# Editing a nanobody against an AraC family regulator

The nanobody covers a largely helical surface of an AraC family transcriptional regulator from Bacteroidales, where hydrophobic side chains lie among charged and polar ones. All structures and binding outcomes here are computed, not measured.

Target sequence: MDNGLTRDRTAEMIGTNRTYLSRVINEKTGMSFVNYLNSYRIEKALEILSDTDDDTPLKAIGPAVGFSSMSTFYKLFQEKVGMTPTKYRQKIIEISKNDNLTKSA

Starting nanobody: QVQLVESGGGLVQAGGSLRLSCAASGFTNYAMYMAWYRQAPGKEREWVAAIFMRFGTTRYADSVKGRFTISRDNAKNTVYLQMNSLKPEDTAVYYCNVKEIAPNGGILDYWGQGTQVTVSA

Predicted complex (target, then binder):
Amino acid sequence: MDNGLTRDRTAEMIGTNRTYLSRVINEKTGMSFVNYLNSYRIEKALEILSDTDDDTPLKAIGPAVGFSSMSTFYKLFQEKVGMTPTKYRQKIIEISKNDNLTKSA
Amino acid sequence: QVQLVESGGGLVQAGGSLRLSCAASGFTNYAMYMAWYRQAPGKEREWVAAIFMRFGTTRYADSVKGRFTISRDNAKNTVYLQMNSLKPEDTAVYYCNVKEIAPNGGILDYWGQGTQVTVSA
């Protein structure tokens, strides 16, 4: 999925006009198109951050998933996920360390 | 309440194959990371493979790369471990493990009861 999608590009990709797309999204989710798009962008950021082999710098993740502002990215990530992107990546790394344990408690 | 049920273990000759399943229920949290561990008699429990259920990203211990494949069925909340080219060294109790990141940042950690895999020479 294209991470930089506007409403018009999303509608183009699925073969419908943007008024209809906005209506369907609102009916199915209760969200505005902008809120839905930002939720999708945060989901893509979670995917990058959840891959311990992906070393994309934190400063590059927001732009990569379609945010033009780092502060907007961090604010929305915290709002939707309940923690910062930094803390989330740290927790994923912590889980991965536990996966490599050779001694059990 | 999370429940984990492993199945698919058994006795197999070296070079053979087995498929393990771990069915999970009761998950309510945001990020779910499922793994297989194994423990041979007298040895420490060791990690084998893992999958991040939401995105399907997989990881493998070097000792099983190319022989084992972890996969998922999100509709059934089930993880599979396909074990090919089995060796006597793979003999162990295999445990299903789930880790979740809670909304407050805590890590929740759940274990199955284990299933025995025995590979005869």

Residues are numbered sequentially along each chain, not by an antibody scheme. Initially, the binder's CDR1 loop meets target Ile95 and Asp99, CDR2 lies along target Glu43 to Ser50, and CDR3 reaches target Met83 and the helix around Lys91. Each round edits the parent sequence, meaning the best design so far.

## Round 1: A35H+I101F+G105F

Does A35H+I101F+G105F affect how the nanobody binds?

Prediction: It seems to, and binding weakens. In the parent sequence, Ile101 rests against target Met83, Lys91, Ile92 and Ile95, while the binder's Gly105 backbone hydrogen-bonds to Lys91. Framework Ala35 grazes target Asp99. Larger rings may crowd these sites, but the variant cannot be placed reliably, and no edit can be singled out.

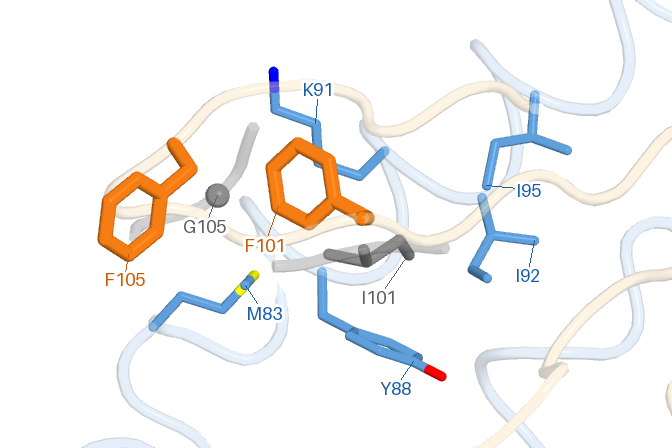
I101F and G105F are overlaid on the parent pose near target Met83, Lys91 and Ile95, with old side chains gray, new ones orange and target residues blue. Each close-up shows one of several predicted models, with close polar atoms joined by dashes; the description keeps to bonds found in a majority of the models.

## Round 2: F52Y

Is binding increased, decreased or unchanged by F52Y?

Prediction: Decreased. Phe52 in CDR2 leans on target Ser50. Tyrosine adds only a hydroxyl, which may lack room or a hydrogen-bond partner, though its position is uncertain.

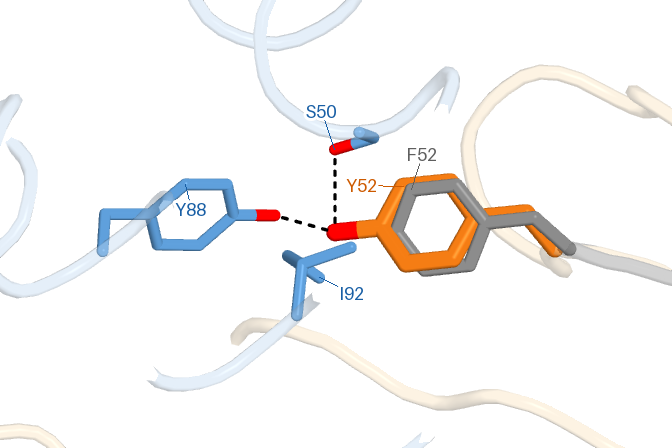
F52Y appears with target Ser50, Tyr88 and Ile92.

## Round 3: Y30R

If built, would Y30R bind better than the parent sequence?

Prediction: Probably not; it would fall short. Tyr30 in CDR1 makes no lasting contact with the target, and the arginine variant has no dependable pose, so contacts do not explain the loss.

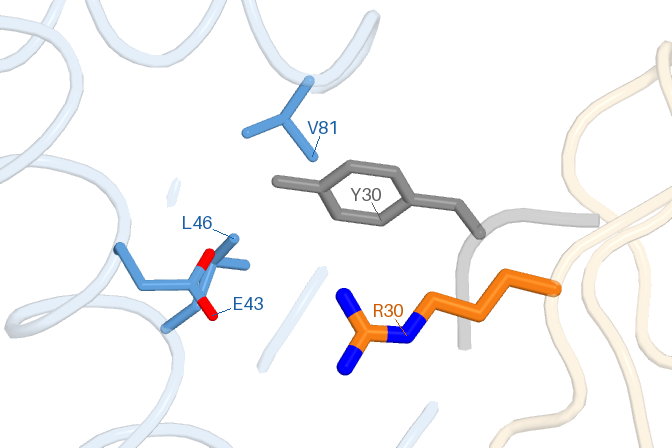
Y30R is overlaid on the parent pose near target Glu43, Leu46 and Val81.

## Round 4: R54P

Does R54P make a difference to binding?

Prediction: Apparently so, with weaker binding. Arg54 in CDR2 forms a salt bridge with target Glu43. Proline has no charge and restricts the backbone. Either could matter, as the variant's placement is unresolved.

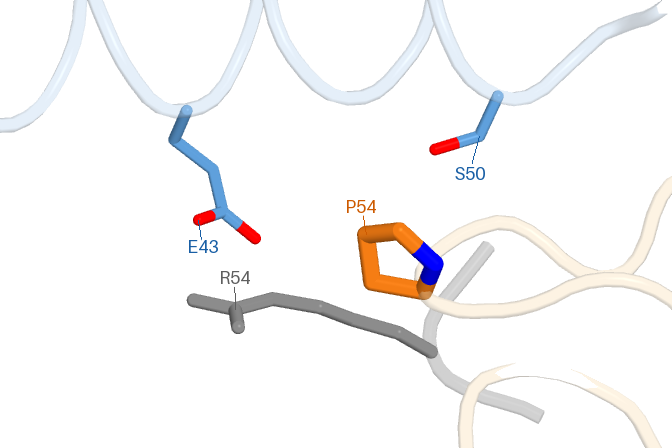
R54P is laid onto the parent pose beside target Glu43 and Ser50.

## Round 5: Y33G

Does Y33G raise binding, lower it or leave it unchanged?

Prediction: It lowers it. Tyr33 in CDR1 lies against target Ile95 and Asp99 and hydrogen-bonds to the latter. No clear pose emerges with glycine, but removing the side chain presumably sacrifices both kinds of contact.

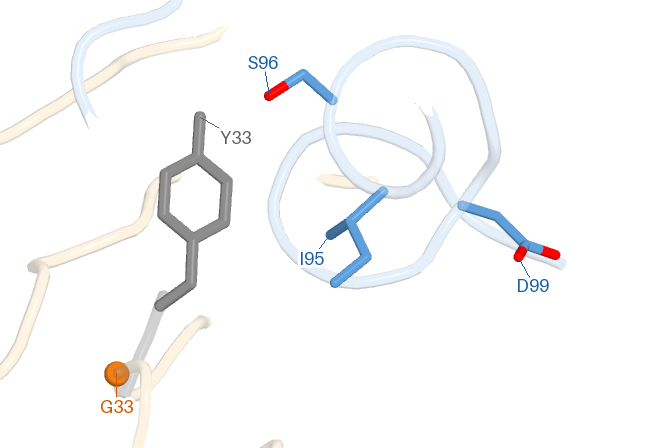
Y33G is shown with target Ile95, Ser96 and Asp99.

## Round 6: R59H+I101F+P103N

Would R59H+I101F+P103N beat the parent sequence?

Prediction: Probably not; it would bind less well. Binder Arg59 hydrogen-bonds to target Ser96. In CDR3, Ile101 occupies the patch around target Met83, and Pro103 brushes target Gly82 and Met83. The new contacts are uncertain. I101F again features in a loss, but again in company, so its share is unknown.

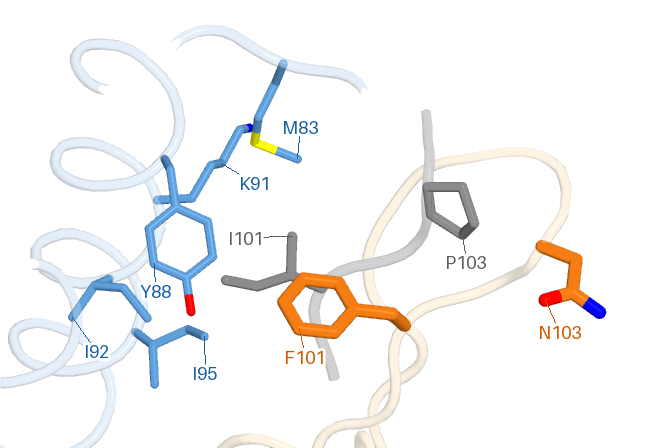
I101F and P103N are overlaid on the parent pose near target Met83, Tyr88 and Lys91.

## Round 7: F55P+G105E+I107R

Does F55P+G105E+I107R alter binding?

Prediction: It seems to weaken it. Phe55 in CDR2 covers target Glu43, Leu46, Glu47 and Ser50. In CDR3, Gly105 bonds to target Lys91, and Ile107 touches target Lys91, Glu94 and Ile95. Proline could distort one loop, or the new charges unsettle the other, but there is no trustworthy pose to judge from.

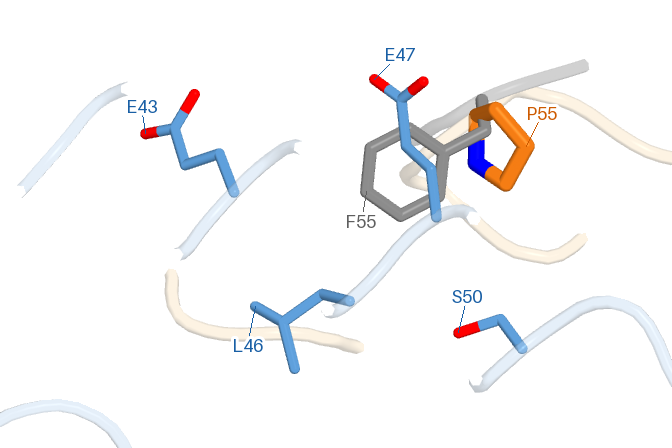
F55P appears with target Glu43, Leu46, Glu47 and Ser50.

## Round 8: F55Y

Is binding stronger, weaker or unchanged with F55Y?

Prediction: Weaker. The binder's Phe55 ring sits by target Leu46 and the acidic Glu43 and Glu47. Tyrosine keeps that bulk and lengthens it, perhaps beyond the available space, although the variant's pose is in doubt.

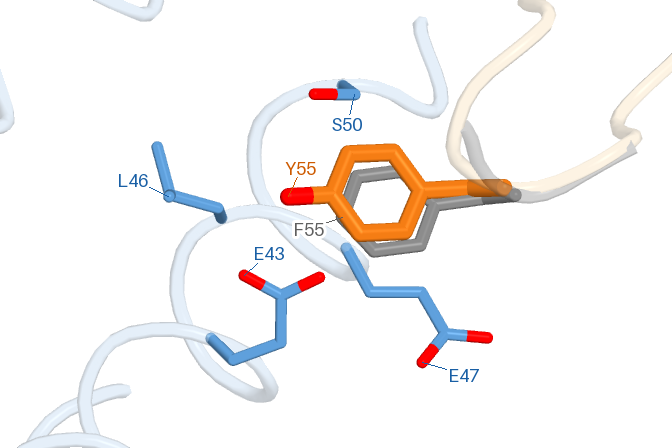
F55Y is laid onto the parent pose by target Glu43, Leu46, Glu47 and Ser50.

## Round 9: Y30I+R54P+K99A

Assuming Y30I+R54P+K99A were made, would it outdo the parent sequence?

Prediction: Probably not; it would trail. Binder Arg54 and Lys99 form salt bridges with target Glu43 and Asp99 respectively, while binder Tyr30 has no steady partner. The variant settles into no convincing pose. Losing the positive charges is a plausible cause, and R54P already does harm alone.

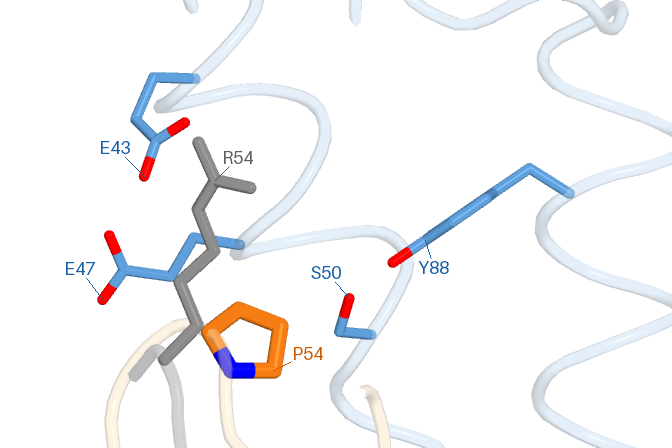
R54P is overlaid on the parent pose near target Glu43, Glu47 and Ser50.

## Round 10: A50T

Does A50T affect binding?

Prediction: It doesn't appear to. Ala50 in CDR2 only skims target Asp99, so little may be at stake, though threonine's placement is unclear. The starting design remains the parent sequence.

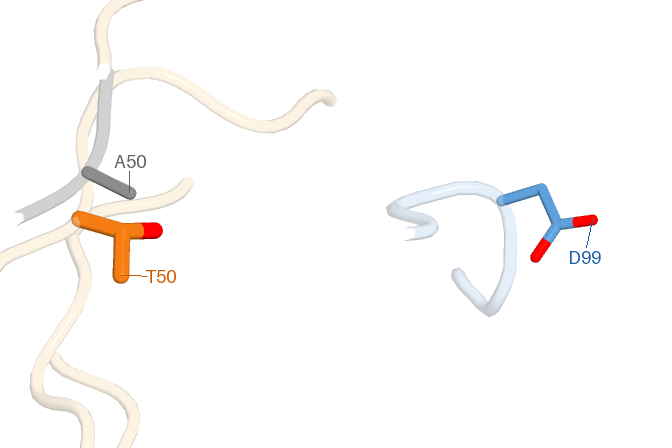
A50T is shown beside target Asp99.

## Round 11: F55S

Is binding increased, decreased or unchanged by F55S?

Prediction: Increased. Where binder Phe55 spreads over target Glu43, Leu46, Glu47 and Ser50, serine tucks against target Ser50 and Asp51 and hydrogen-bonds to the Ser50 backbone.

Other contacts shift too. Binder Phe52 leaves target Ser50 for Thr52 and Ile95, binder Tyr30 reaches target Val81, and framework Tyr37 loses its packing against target Asp99. A small polar residue may let CDR2 seat more snugly. F55S is carried forward.

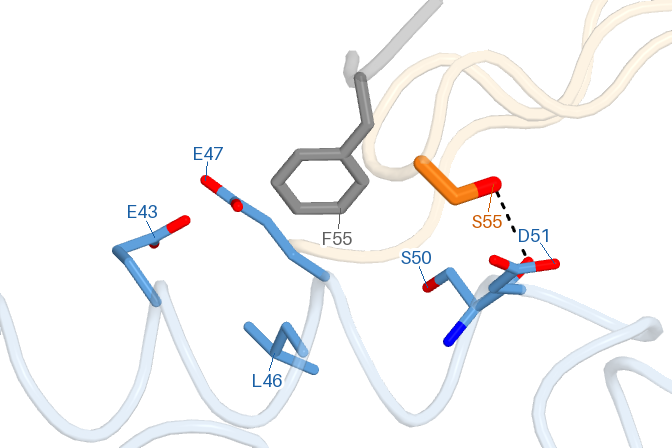
F55S appears with target Glu43, Leu46, Glu47, Ser50 and Asp51.

## Round 12: Y33F+F52Y+P103E

Would Y33F+F52Y+P103E bind better than the new parent sequence?

Prediction: Probably not; it would fall far short. Y33F removes the hydroxyl suited to bonding with target Asp99. F52Y adds one to a ring now among target Thr52, Ile92, Ile95 and Ser96, and P103E puts a charge where proline lightly touches target Gly82 and Met83. Any of these could contribute, and the variant's pose is unreliable.

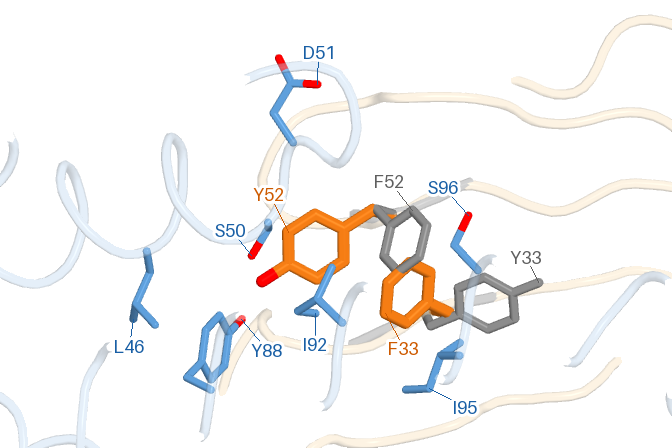
F52Y and Y33F are overlaid on the parent pose near target Ser50, Ile92, Ile95 and Ser96.

## Round 13: A50I+G105L+I107F

Does A50I+G105L+I107F change binding?

Prediction: It seems to weaken it sharply. Binder Ala50 now has no stable contact, while in CDR3 Gly105 keeps its backbone bond to target Lys91 and Ile107 rests on target Ile95. Every edit adds bulk, which suggests crowding, but no firm pose supports that reading.

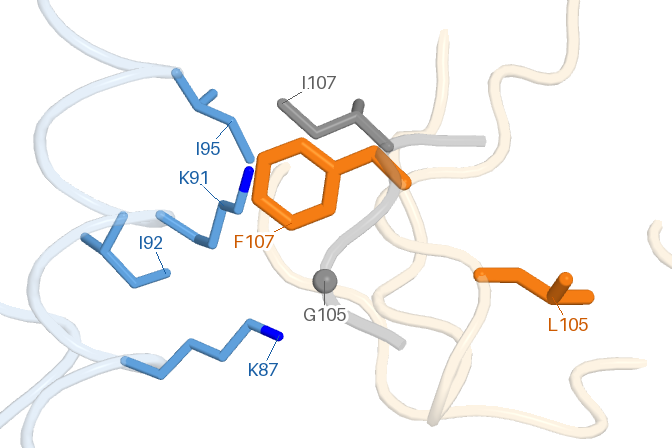
I107F and G105L are laid onto the parent pose by target Lys87, Lys91 and Ile95.

## Round 14: Y30R+Y33W+G105I

Does binding rise, fall or hold with Y30R+Y33W+G105I?

Prediction: It falls steeply. Binder Tyr30 now touches target Leu46 and Val81 and bonds to the target's Lys80 backbone. Binder Tyr33 and Gly105 bond to target Asp99 and Lys91 respectively. All these bonds may be at risk, but the new contacts are unknown and the edits cannot be separated.

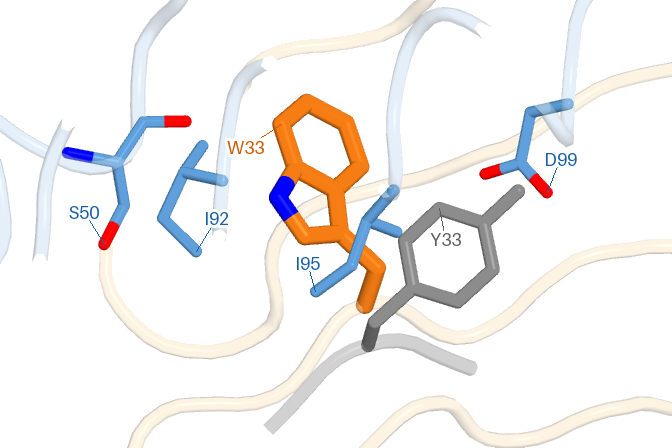
Y33W is shown with target Ser50, Ile92, Ile95 and Asp99.

## Round 15: S55E

If built, would S55E surpass the parent sequence?

Prediction: Probably not; it would be much weaker. Binder Ser55 fits against target Ser50 and Asp51, bonding to the Ser50 backbone. Although its position is unresolved, glutamate is longer, cannot donate that hydrogen bond and may be repelled by target Glu47 and Asp51.

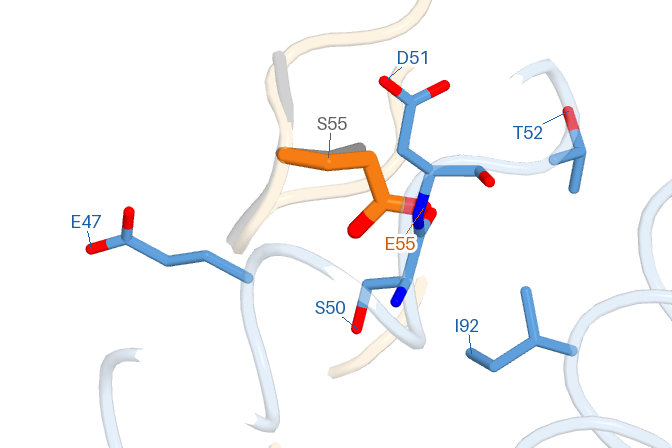
S55E is overlaid on the parent pose near target Glu47, Ser50 and Asp51.

## Round 16: Y33R

Does Y33R affect how the nanobody binds?

Prediction: It seems to, and binding improves. Like tyrosine, binder Arg33 lies against target Ile95 and Asp99, but the hydrogen bond to Asp99 becomes a salt bridge. Binder Lys99 gives up its own bridge to that aspartate, and framework Tyr37 gains a hydrogen bond to target Thr102. Arginine probably suits the site by pairing a long stem for packing with a positive tip. Y33R joins F55S in the parent sequence.

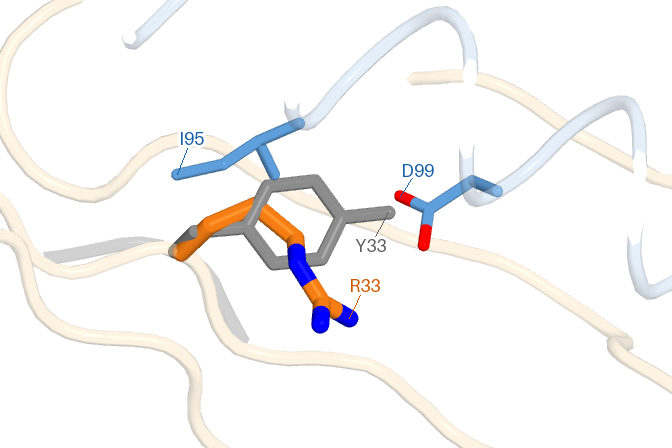
Y33R appears with target Ile95 and Asp99.

## Round 17: S55E+R59E+I101L

Is binding increased, decreased or unchanged by S55E+R59E+I101L?

Prediction: Greatly decreased. Binder Arg59 now hydrogen-bonds to target Thr52 and forms a salt bridge with target Asp53, while binder Ser55 adjoins target Asp51. Glutamates would probably be repelled by this acidic loop, and S55E is already very costly alone. With no credible pose, the effect of I101L near target Met83 stays unknown.

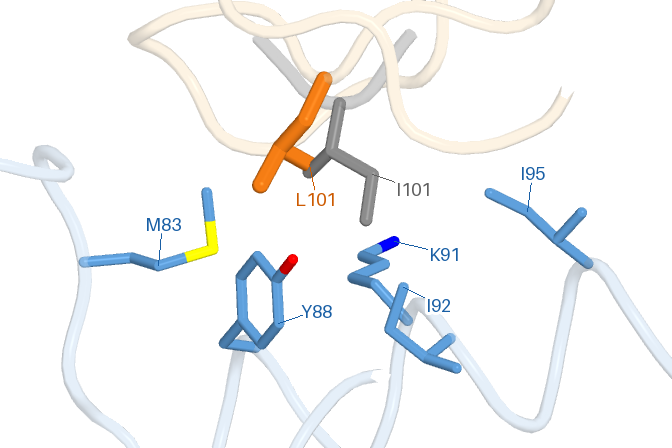
I101L is laid onto the parent pose among target Met83, Tyr88, Ile92 and Ile95.

## Round 18: Y30R+T57K+N104G

Assuming Y30R+T57K+N104G were built, would it beat the parent sequence?

Prediction: Most likely, yes. Thr57 in CDR2 hydrogen-bonds to target Asp51, whereas lysine forms salt bridges with target Asp51 and Asp53. Binder Tyr30 rests on target Lys80 and Val81, but arginine only grazes target Val81 and Gly82. Binder position 104 has no steady contact either way.

Elsewhere, binder Met32 meets target Ile95, and binder Ser55 adds contact with target Glu47 and a backbone bond to target Ser50. Binder Arg59 releases target Thr52 and Asp53, and framework Tyr37 loses its bond to target Thr102. The lysine's charge pairing may explain the gain, but T57K is not tested alone. All three edits are kept.

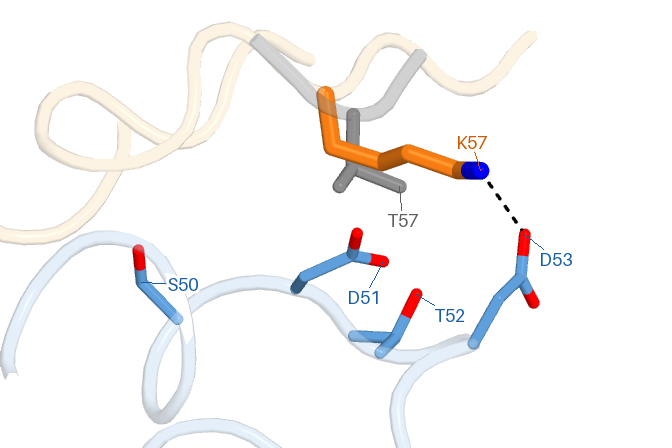
T57K is shown with target Ser50, Asp51, Thr52 and Asp53.

## Round 19: R59H

Does R59H make a difference to binding?

Prediction: It seems to weaken it. Binder Arg59 hydrogen-bonds to target Ser96, while histidine bonds to target Thr52 instead. Binder Lys57 gains packing against target Asp51, but binder Ser55 loses its contact with target Glu47 and its backbone bond to target Ser50. The shorter, mostly neutral side chain may leave CDR2 less well seated. The edit is dropped.

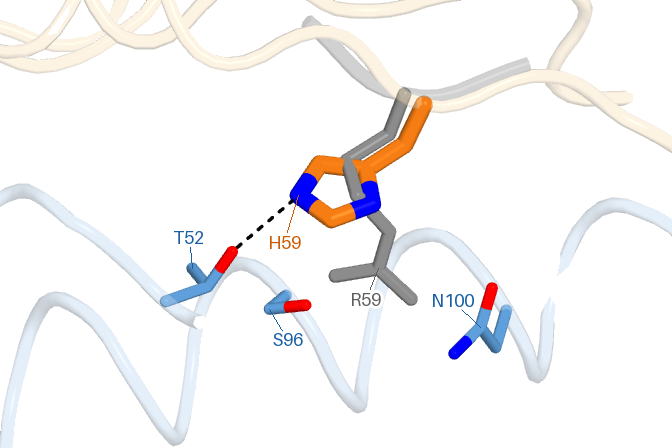
R59H appears with target Thr52, Ser96 and Asn100.

## The design with Y30R+Y33R+F55S+T57K+N104G

The best design overall comes from round 18: QVQLVESGGGLVQAGGSLRLSCAASGFTNRAMRMAWYRQAPGKEREWVAAIFMRSGKTRYADSVKGRFTISRDNAKNTVYLQMNSLKPEDTAVYYCNVKEIAPGGGILDYWGQGTQVTVSA

It is predicted to bind far better than the starting nanobody, with moderate confidence in the modelled interface.

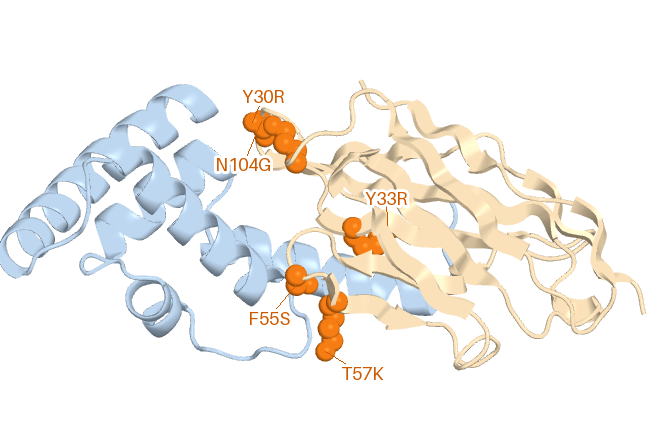
The whole final complex shows the target in pale blue, the binder in pale orange and side chains that differ from the start as orange spheres.

## What does this target want from a binder?

The predictions favor long, positive side chains facing the target's acids: binder Arg33 at target Asp99, Arg54 at target Glu43 and, less certainly, Lys57 at target Asp51 and Asp53. At binder position 59 they prefer arginine, bonded to target Ser96, over histidine. At position 55 they prefer a small hydrogen-bonding serine against target Ser50.

They also favor keeping the hydrophobic contacts. Binder Met32 and Phe52 cover target Ile92 and Ile95, binder Ile101 meets target Met83 and Tyr88, and binder Ile107 lies along target Lys91. Framework Tyr37 and Trp47 add contact at target Asp99.

In the binder, the predictions argue against glutamate or an aromatic ring at 55, proline at 54, glycine at 33 and tyrosine at 52. Added bulk at 101, 105 and 107 looks unfavorable too, though it appears only in combined edits. Arg30 is predicted to weaken binding when tried alone in the starting design, so its presence in the best design does not show that it helps.